A phenylalanine on one of the target's helices offers its aromatic ring to the binder, with greasy and charged side chains nearby. The target is a STAS domain-containing protein from Georgenia, possibly just one domain of it, and the binder is a nanobody. Nothing here has been assayed: structures and effects on binding are all computed.

Target: MMPTGQTARSRHEAGAVALLTTEGAVRLVLSGPIDQLCAADVDAAVGEAVASGLPVEVDTRHVTFMDTAGVAALQSLTAAFPLRATFVTPTDLVRFLLQVTHLDESVEIAPET

Starting nanobody: EVQLVESGGGLVQAGGSLRLFCAASGFTLSNADIAWLRQAPGKRREWVALILHLDRTLYADSVKDRFTISRDNAKNTVSLQMNSLKPEDTAIYFCARRGPSGRILWGQGTQVTVSS

The predicted pose of the binder on its target:
């Protein structure tokens, strides 16, 4: 991690995506800055979630910011699943993005279970 | 009272340019997440540009490379520069701010009419 913060080469500021299997569902956990540096990882995780054939829960509570790649990832994510994905306790930022893109019409929003 | 007010709309010929402004009263726009959306006759309101915190910008494919969203903290405004306008861009343009708990604060809208 660079001591001067994320504006350096961003080697330690990249966002992350994790795919967790829960009882009867897959949880896609996004954390940190969701931007171009993690876009391929997000695409791969979405592909795995689709391949599982299970219901998908999306957890964005640890997302620190999004840029154009992050919004594109949300659009791709919501389009990829044959069943509506469920956003668990989305932040106000994620809710805003879902609403202005009309993606909120293609997903469910739930409090944490 | 908090408000968003759009201005700068009007009639313009195809190929022309227009600049819209979104001004805030009762709050600051300096770190706010702001969207420009438009609603053409008979269609649903659609987003065209976003400016998020840290001035990250996003554009819908239909306006990419023609429209530019920007923030002016000194004037407490967000603007939309629209170049190479087409008749399809004719719409009422709204600015919107992210509010708490998923609520959105909307402006009243400004009409843009692009004639051929």
């Amino acid at each position: 991690m660079m001591p001067t913060g994320q504006t350096a080469r961003s080697r330690h500021e990249a966002g992350a995506v994790a795919l967790l299997t829960t009882e009867g569902a897959v949880r896609l956990v996004l954390s940190g800055p969701i931007d171009q540096l993690c876009a391929a990882d997000v695409d791969a995780a979405v592909g795995e979630a689709v391949a599982s054939g299970l219901p998908v829960e999306v957890d964005t509570r640890h997302v620190t910011f999004m840029d154009t790649a992050g919004v594109a990832a949300l659009q791709s994510l919501t389009a990829a699943f044959p069943l509506r994905a469920t956003f668990v306790t989305p932040t106000d930022l994620v809710r805003f993005l879902l609403q202005v893109t009309h993606l909120d019409e293609s997903v469910e929003i739930a409090p944490e279970t | 009272e908090v408000q968003l007010v759009e201005s700068g709309g009007g009639l313009v010929q195809a190929g022309g340019s227009l600049r819209l402004f979104c001004a805030a009263s009762g709050f600051t726009l300096s770190n706010a997440d702001i969207a420009w959306l438009r609603q053409a006759p008979g269609k649903r309101r659609e987003w065209v540009a976003l400016i998020l915190h840290l001035d990250r910008t996003l554009y819908a494919d239909s306006v990419k490379d023609r429209f530019t969203i920007s923030r002016d903290n000194a004037k407490n405004t967000v603007s939309l520069q629209m170049n190479s306008l087409k008749p399809e861009d004719t719409a009422i343009y709204f600015c919107a701010r992210r509010g708490p708990s998923g609520r959105i604060l909307w402006g009243q809208g400004t009409q843009v009419t692009v004639s051929s």

Numbering runs sequentially along each chain, without an antibody scheme. The ring is the target's F96, met by the binder's D33 and A35 in CDR1 and R98 and I104 in CDR3. CDR2 lies against the target's F65, D67 and L93, while the framework reaches its V100, T101, H102 and E105. Each step edits the template, meaning the best design so far, and is compared with it.

What happens with D33G, L52M and R97N, one edit in each CDR?

Predicted binding is weaker. In the template, the binder's D33 rests on the target's F96, its R97 grazes that ring, and its L52 meets the target's L93. Glycine removes a side chain beside the ring, which may matter, but the variant has no reliable placement and the edits cannot be separated.

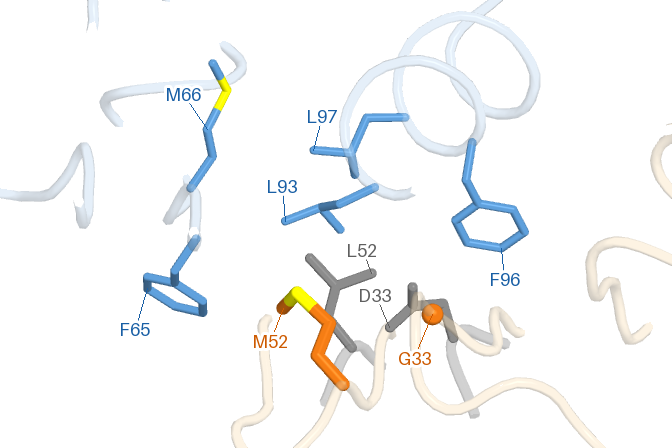
L52M and D33G near the target's F65, L93 and F96, with old side chains gray, new ones orange and target residues blue. Dashes in these pictures mark polar contacts in a single prediction; the description keeps to bonds found in a majority of the models.

How does L50F in CDR2 fare alongside G99K and P100N in CDR3?

The design ranks lower and cannot be docked with confidence. The binder's L50 only brushes the target's F96, L97 and V100, while its G99 and P100 make no lasting contact. Phenylalanine might crowd the patch, or replacing glycine and proline might reshape CDR3.

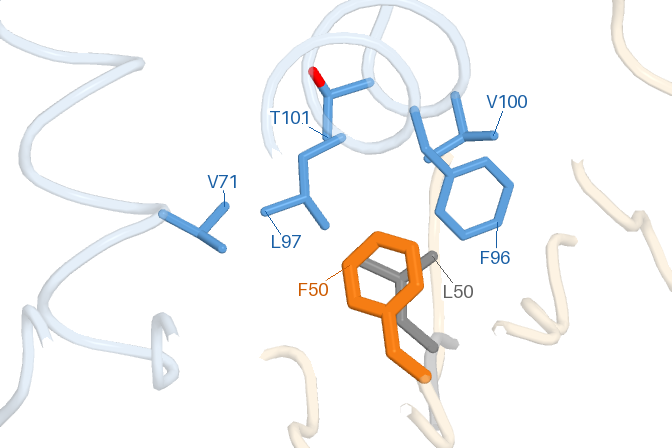
L50F beside the target's F96, L97 and V100.

What about I34R, T57N and P100A?

These edits are expected to hurt. The binder's I34 hardly reaches the target's F96, and its T57 and P100 have no steady partner, so contacts explain little. The position of I34 usually points into a nanobody's core, where arginine could be disruptive. The variant's binding geometry is uncertain.

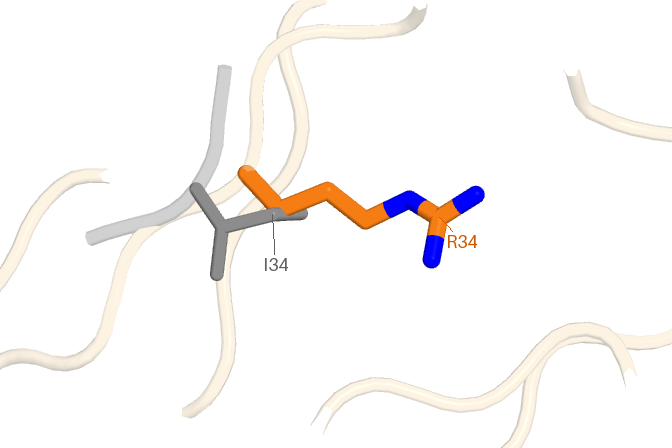
I34R, with no target residue close enough to be drawn.

What comes of L52F, G102H and I104F?

Predicted binding is reduced. In the template, the binder's L52 meets the target's L93, its G102 makes a backbone hydrogen bond to the target's Q99, and its I104 lies against F96 and Q99. All the replacements are bulky rings, so crowding is plausible, though no dependable complex emerges to show it.

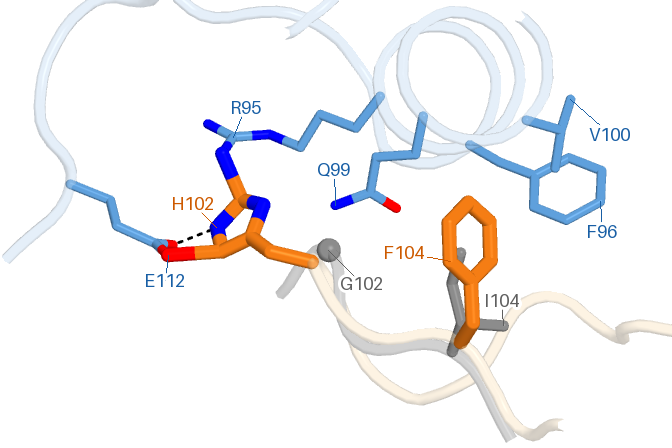
I104F and G102H near the target's F96, Q99 and V100.

Does L50G alone make a difference?

It is predicted to bind more weakly, and its placement becomes unclear. Although the binder's L50 touches the target's F96, L97 and V100 only lightly, removing its side chain may leave a hollow beside these greasy residues or loosen neighboring binder side chains.

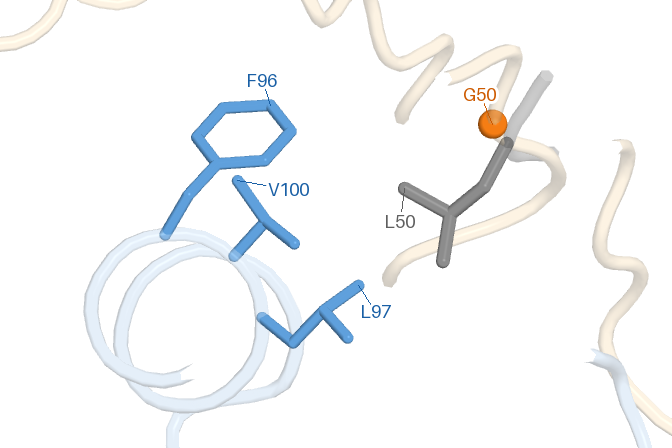
L50G beside the target's F96, L97 and V100.

And D33S by itself?

It ranks lower, with no trustworthy fit. Serine removes the charge of the binder's D33 but also shortens a side chain that rests on the target's F96. Losing the charge is not sufficient for a gain, and reach toward the ring may count.

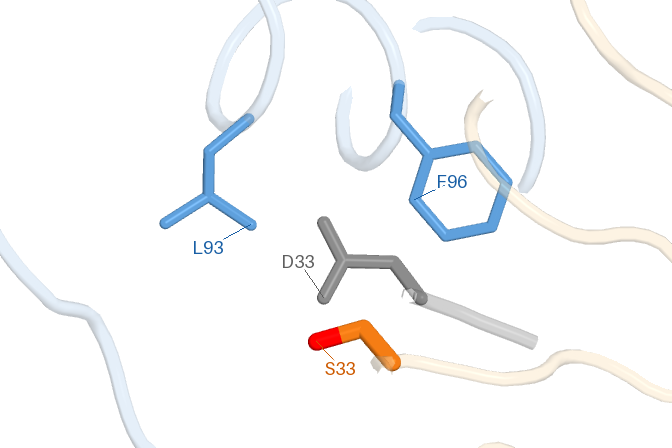
D33S beside the target's L93 and F96.

Where do D33W, L58Y and A96M lead?

Predicted binding is weaker. The binder's D33 contacts the target's F96, its own A96 skims that ring, and its L58 leans on the target's D67. Every edit adds volume, perhaps more than the interface can hold, but the model settles on no clear arrangement.

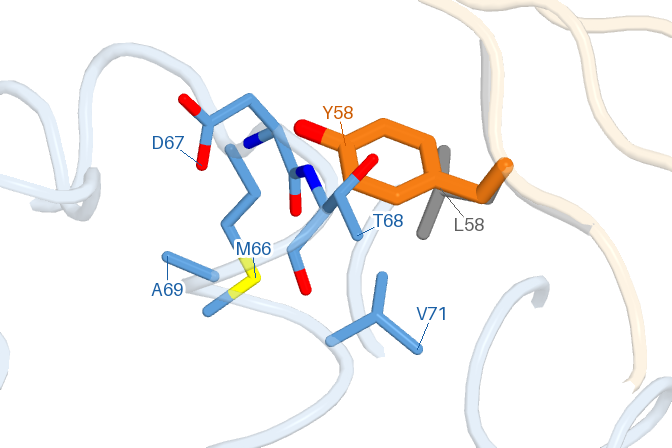
L58Y near the target's M66, D67 and T68, with the variant laid onto the earlier design's pose.

How do T57S, L58Y and I104Y perform?

The combination is expected to hurt. The binder's T57 has no stable contact, whereas its L58 meets the target's D67 and its I104 meets F96 and Q99. Tyrosines are longer and more rigid than the side chains they replace, a possible difficulty that the uncertain docking cannot confirm.

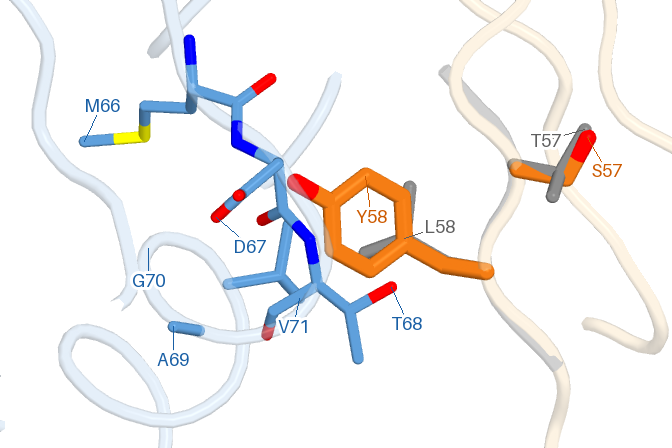
L58Y and T57S near the target's D67 and T68, with the variant laid onto the earlier design's pose.

What is the effect of L58P, R98I and G99R?

Predicted binding is reduced, and no convincing complex forms. Proline could distort the strand where the binder's L58 meets the target's D67. Isoleucine shortens the binder's R98, which lies on the target's D92 and F96, and the neighboring arginine replaces a flexible glycine with no steady contact. Any of these could be responsible.

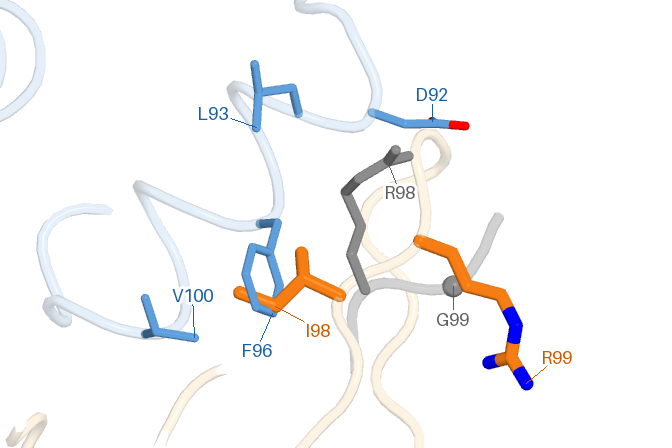
R98I and G99R near the target's D92 and F96, with the variant laid onto the earlier design's pose.

What follows from A35S, L52V and R98K?

The design ranks lower, without a secure placement. Serine puts a hydroxyl where the binder's A35 meets the target's F96, valine shortens the reach toward the target's L93, and lysine keeps a positive charge where the template meets D92 and F96. Even modest substitutions may add up to a poorer fit.

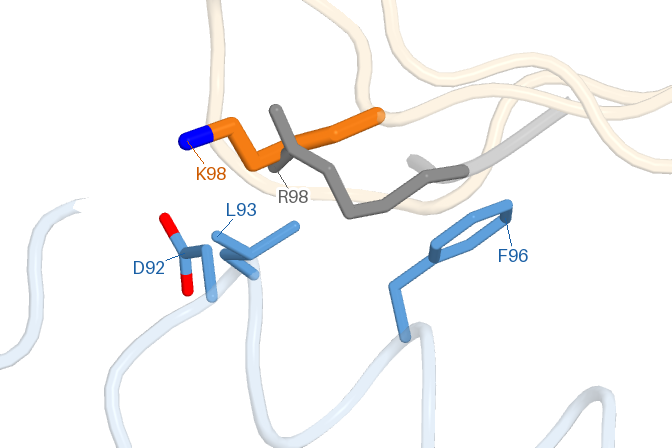
R98K beside the target's D92, L93 and F96.

How about L52I, G99F and G102A?

This variant is predicted to bind more weakly, in an uncertain orientation. Isoleucine changes the shape offered to the target's L93. Both CDR3 glycines also gain side chains, which could restrict the loop that presents the binder's G102 backbone to the target's Q99.

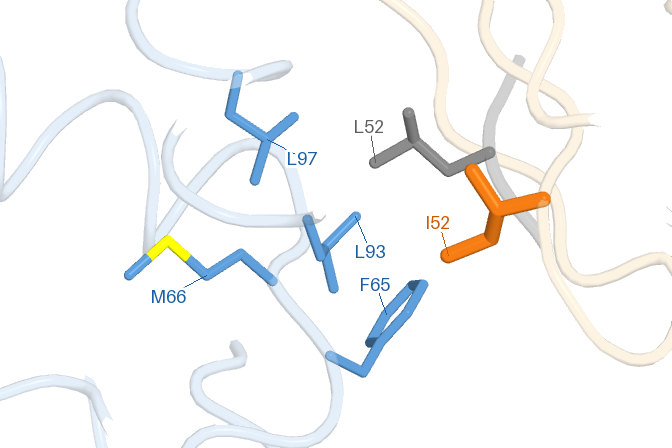
L52I near the target's F65, L93 and L97.

What does R98M do on its own?

Predicted binding is improved, and this becomes the template. The binder's arginine lay against the target's D92 and F96; methionine lies against R95 and F96, and the binder's I104 gains a backbone hydrogen bond to the target's Q99. An uncharged, flexible chain probably suits the ring while avoiding repulsion from the target's R95.

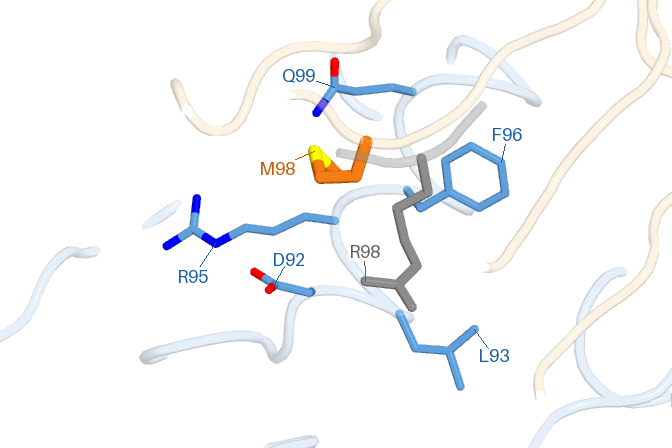
R98M among the target's D92, R95 and F96.

With M98 in place, what do D33Y, I34V and I104L bring?

Predicted binding is stronger, and all three are carried forward. The binder's Y33 spreads across the target's D92, L93 and F96, where aspartate met only F96, and its L50 and L52 now also press on that ring. The binder's V34 still just grazes it, while L104 keeps isoleucine's contacts with the target's F96, Q99 and V100, backbone hydrogen bond included. Fuller burial of the ring is a plausible cause, but no edit is isolated.

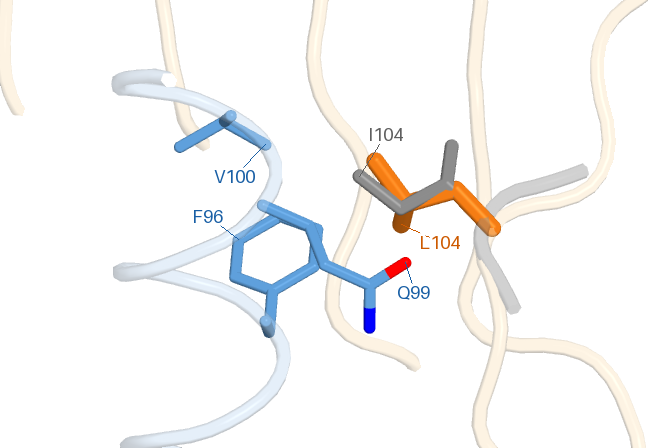
I104L beside the target's F96, Q99 and V100.

What happens on adding Y33N, H53P and M98Q?

The design is predicted to bind more tightly and becomes the template. The binder's Q98 stays on the target's F96, adds contact with D92 and hydrogen-bonds to D92's backbone. Its N33 keeps only F96. Proline gives up H53's contact with the target's F65, which the binder's L58 now touches, and L104 loses V100 and its backbone bond to Q99.

The gain therefore comes despite several losses. Glutamine's neutral amide may anchor CDR3, or proline may steady CDR2, but the credit belongs to the set.

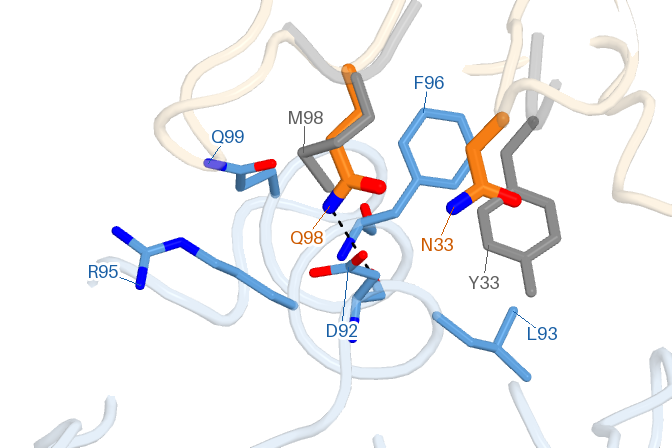
M98Q and Y33N near the target's D92, L93 and F96.

How does the single edit L104F fare?

It ranks lower. Phenylalanine keeps the binder's contacts with the target's F96 and Q99 and adds V100, so the contacts do not explain the loss. A flat, rigid ring may fit this helix surface less comfortably than leucine.

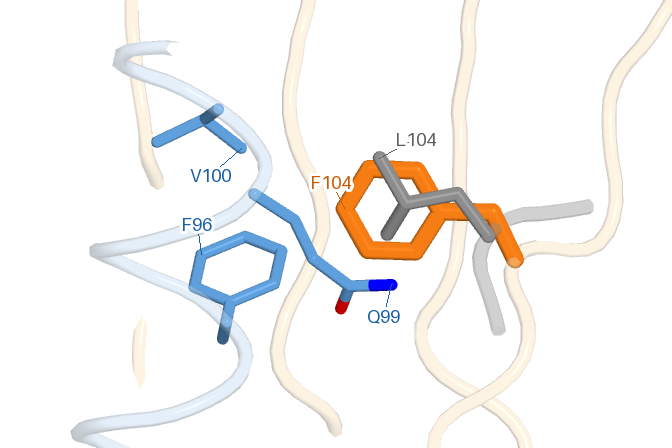
L104F beside the target's F96, Q99 and V100.

What comes of R56K, L58F and Y59F, all in CDR2?

Predicted binding is much weaker. The binder's K56 still meets the target's F65, and its F59 skims T68 as tyrosine did. The clearest change is at binder position 58, where phenylalanine leaves the target's F65, keeps D67 and picks up M66 and T68. That shift may be costly, though the other edits could contribute.

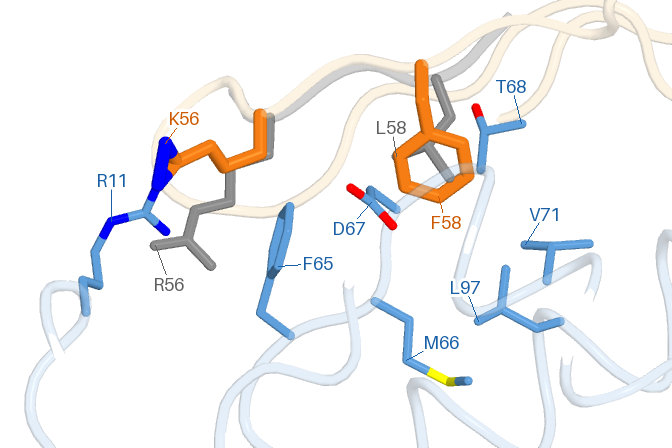
L58F and R56K near the target's F65, M66, D67 and T68.

What about A35I, R56I and Q98R?

These are expected to hurt greatly, and the model finds no reliable arrangement. Isoleucine adds bulk where the binder's A35 meets the target's F96 and shortens the chain lying on the target's F65. Arginine restores the charge at binder position 98, replacing the amide that bonded to the target's D92 backbone. Its role would agree with the R98M result, but it is not isolated here.

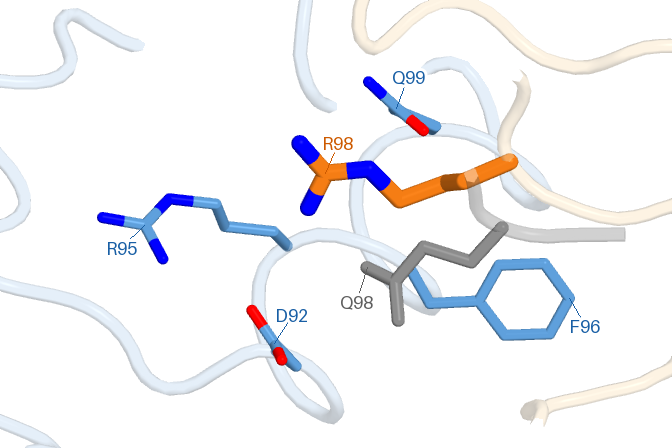
Q98R among the target's D92, R95 and F96.

What does L58Y do when made alone?

It ranks far lower. The binder's tyrosine keeps the target's F65 and D67, adds T68 and hydrogen-bonds to the backbone of M66, while the binder's L52 loses F65. The added contacts do not account for such a drop. Every design with an aromatic residue at binder position 58 has ranked lower, suggesting that a ring disturbs how CDR2 sits against this target loop.

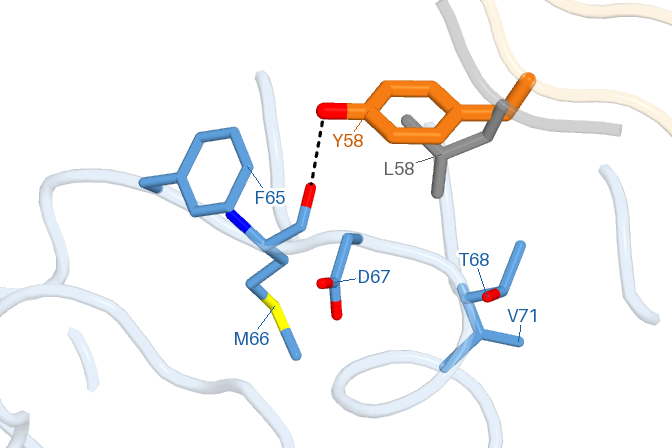
L58Y beside the target's F65, M66, D67 and T68.

How do Q98Y, G102L and L104Q turn out?

Predicted binding is sharply reduced, with no dependable placement. Tyrosine replaces the amide bonded to the target's D92 backbone, leucine burdens the glycine bonded to its Q99, and glutamine puts a polar group where leucine covered F96. Each alters a CDR3 contact, and their shares are unknown.

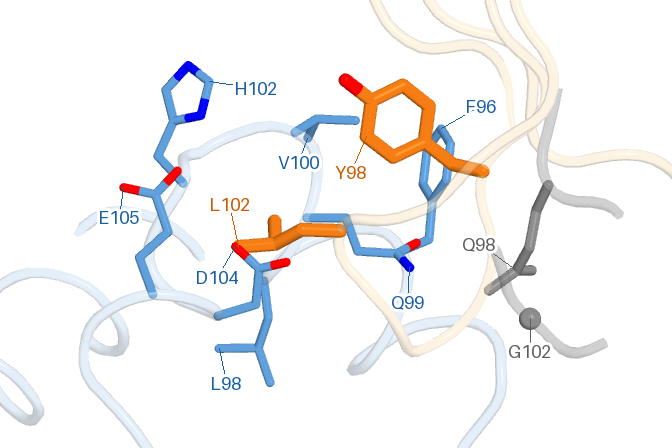
Q98Y and G102L near the target's F96, Q99 and V100, with the variant laid onto the earlier design's pose.

The best design overall comes from the step with Y33N, H53P and M98Q. It differs from the start by D33N, I34V, H53P, R98Q and I104L and ranks far higher, although its predicted interface is only moderately confident.

Final nanobody: EVQLVESGGGLVQAGGSLRLFCAASGFTLSNANVAWLRQAPGKRREWVALILPLDRTLYADSVKDRFTISRDNAKNTVSLQMNSLKPEDTAIYFCARQGPSGRLLWGQGTQVTVSS

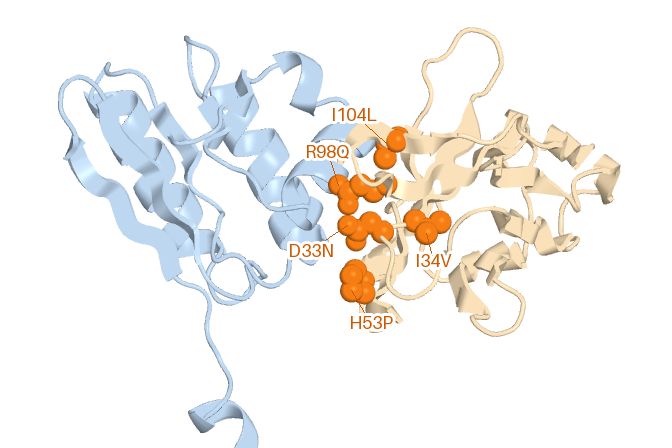
The final complex, with the target pale blue, the binder pale orange and side chains that differ from the start as orange spheres.

So what does this target want from a binder?

The predictions favor enclosing the target's F96 with small or aliphatic side chains and neutral amides: the binder's N33, A35, L50, L52, Q98 and L104. The clearest gain is at binder position 98, where methionine beats arginine on its own and glutamine, as part of a set, reaches the target's D92 backbone. At position 33, tyrosine and asparagine both appear in improved designs, whereas serine alone ranks lower.

Around that center, the best design keeps the binder's L52, R56 and L58 against the target's F65, and its G102 backbone bonded to the target's Q99. The framework contacts were never edited, so their value is untested: the binder's W47 covers the target's V100 and T101, its R44 and R45 hydrogen-bond to the target's H102, and R44 forms a salt bridge with E105.

The predictions argue against a positive charge at binder position 98, stripping the side chain from 50, and aromatic rings at 58 or 104, even when those rings make additional contacts.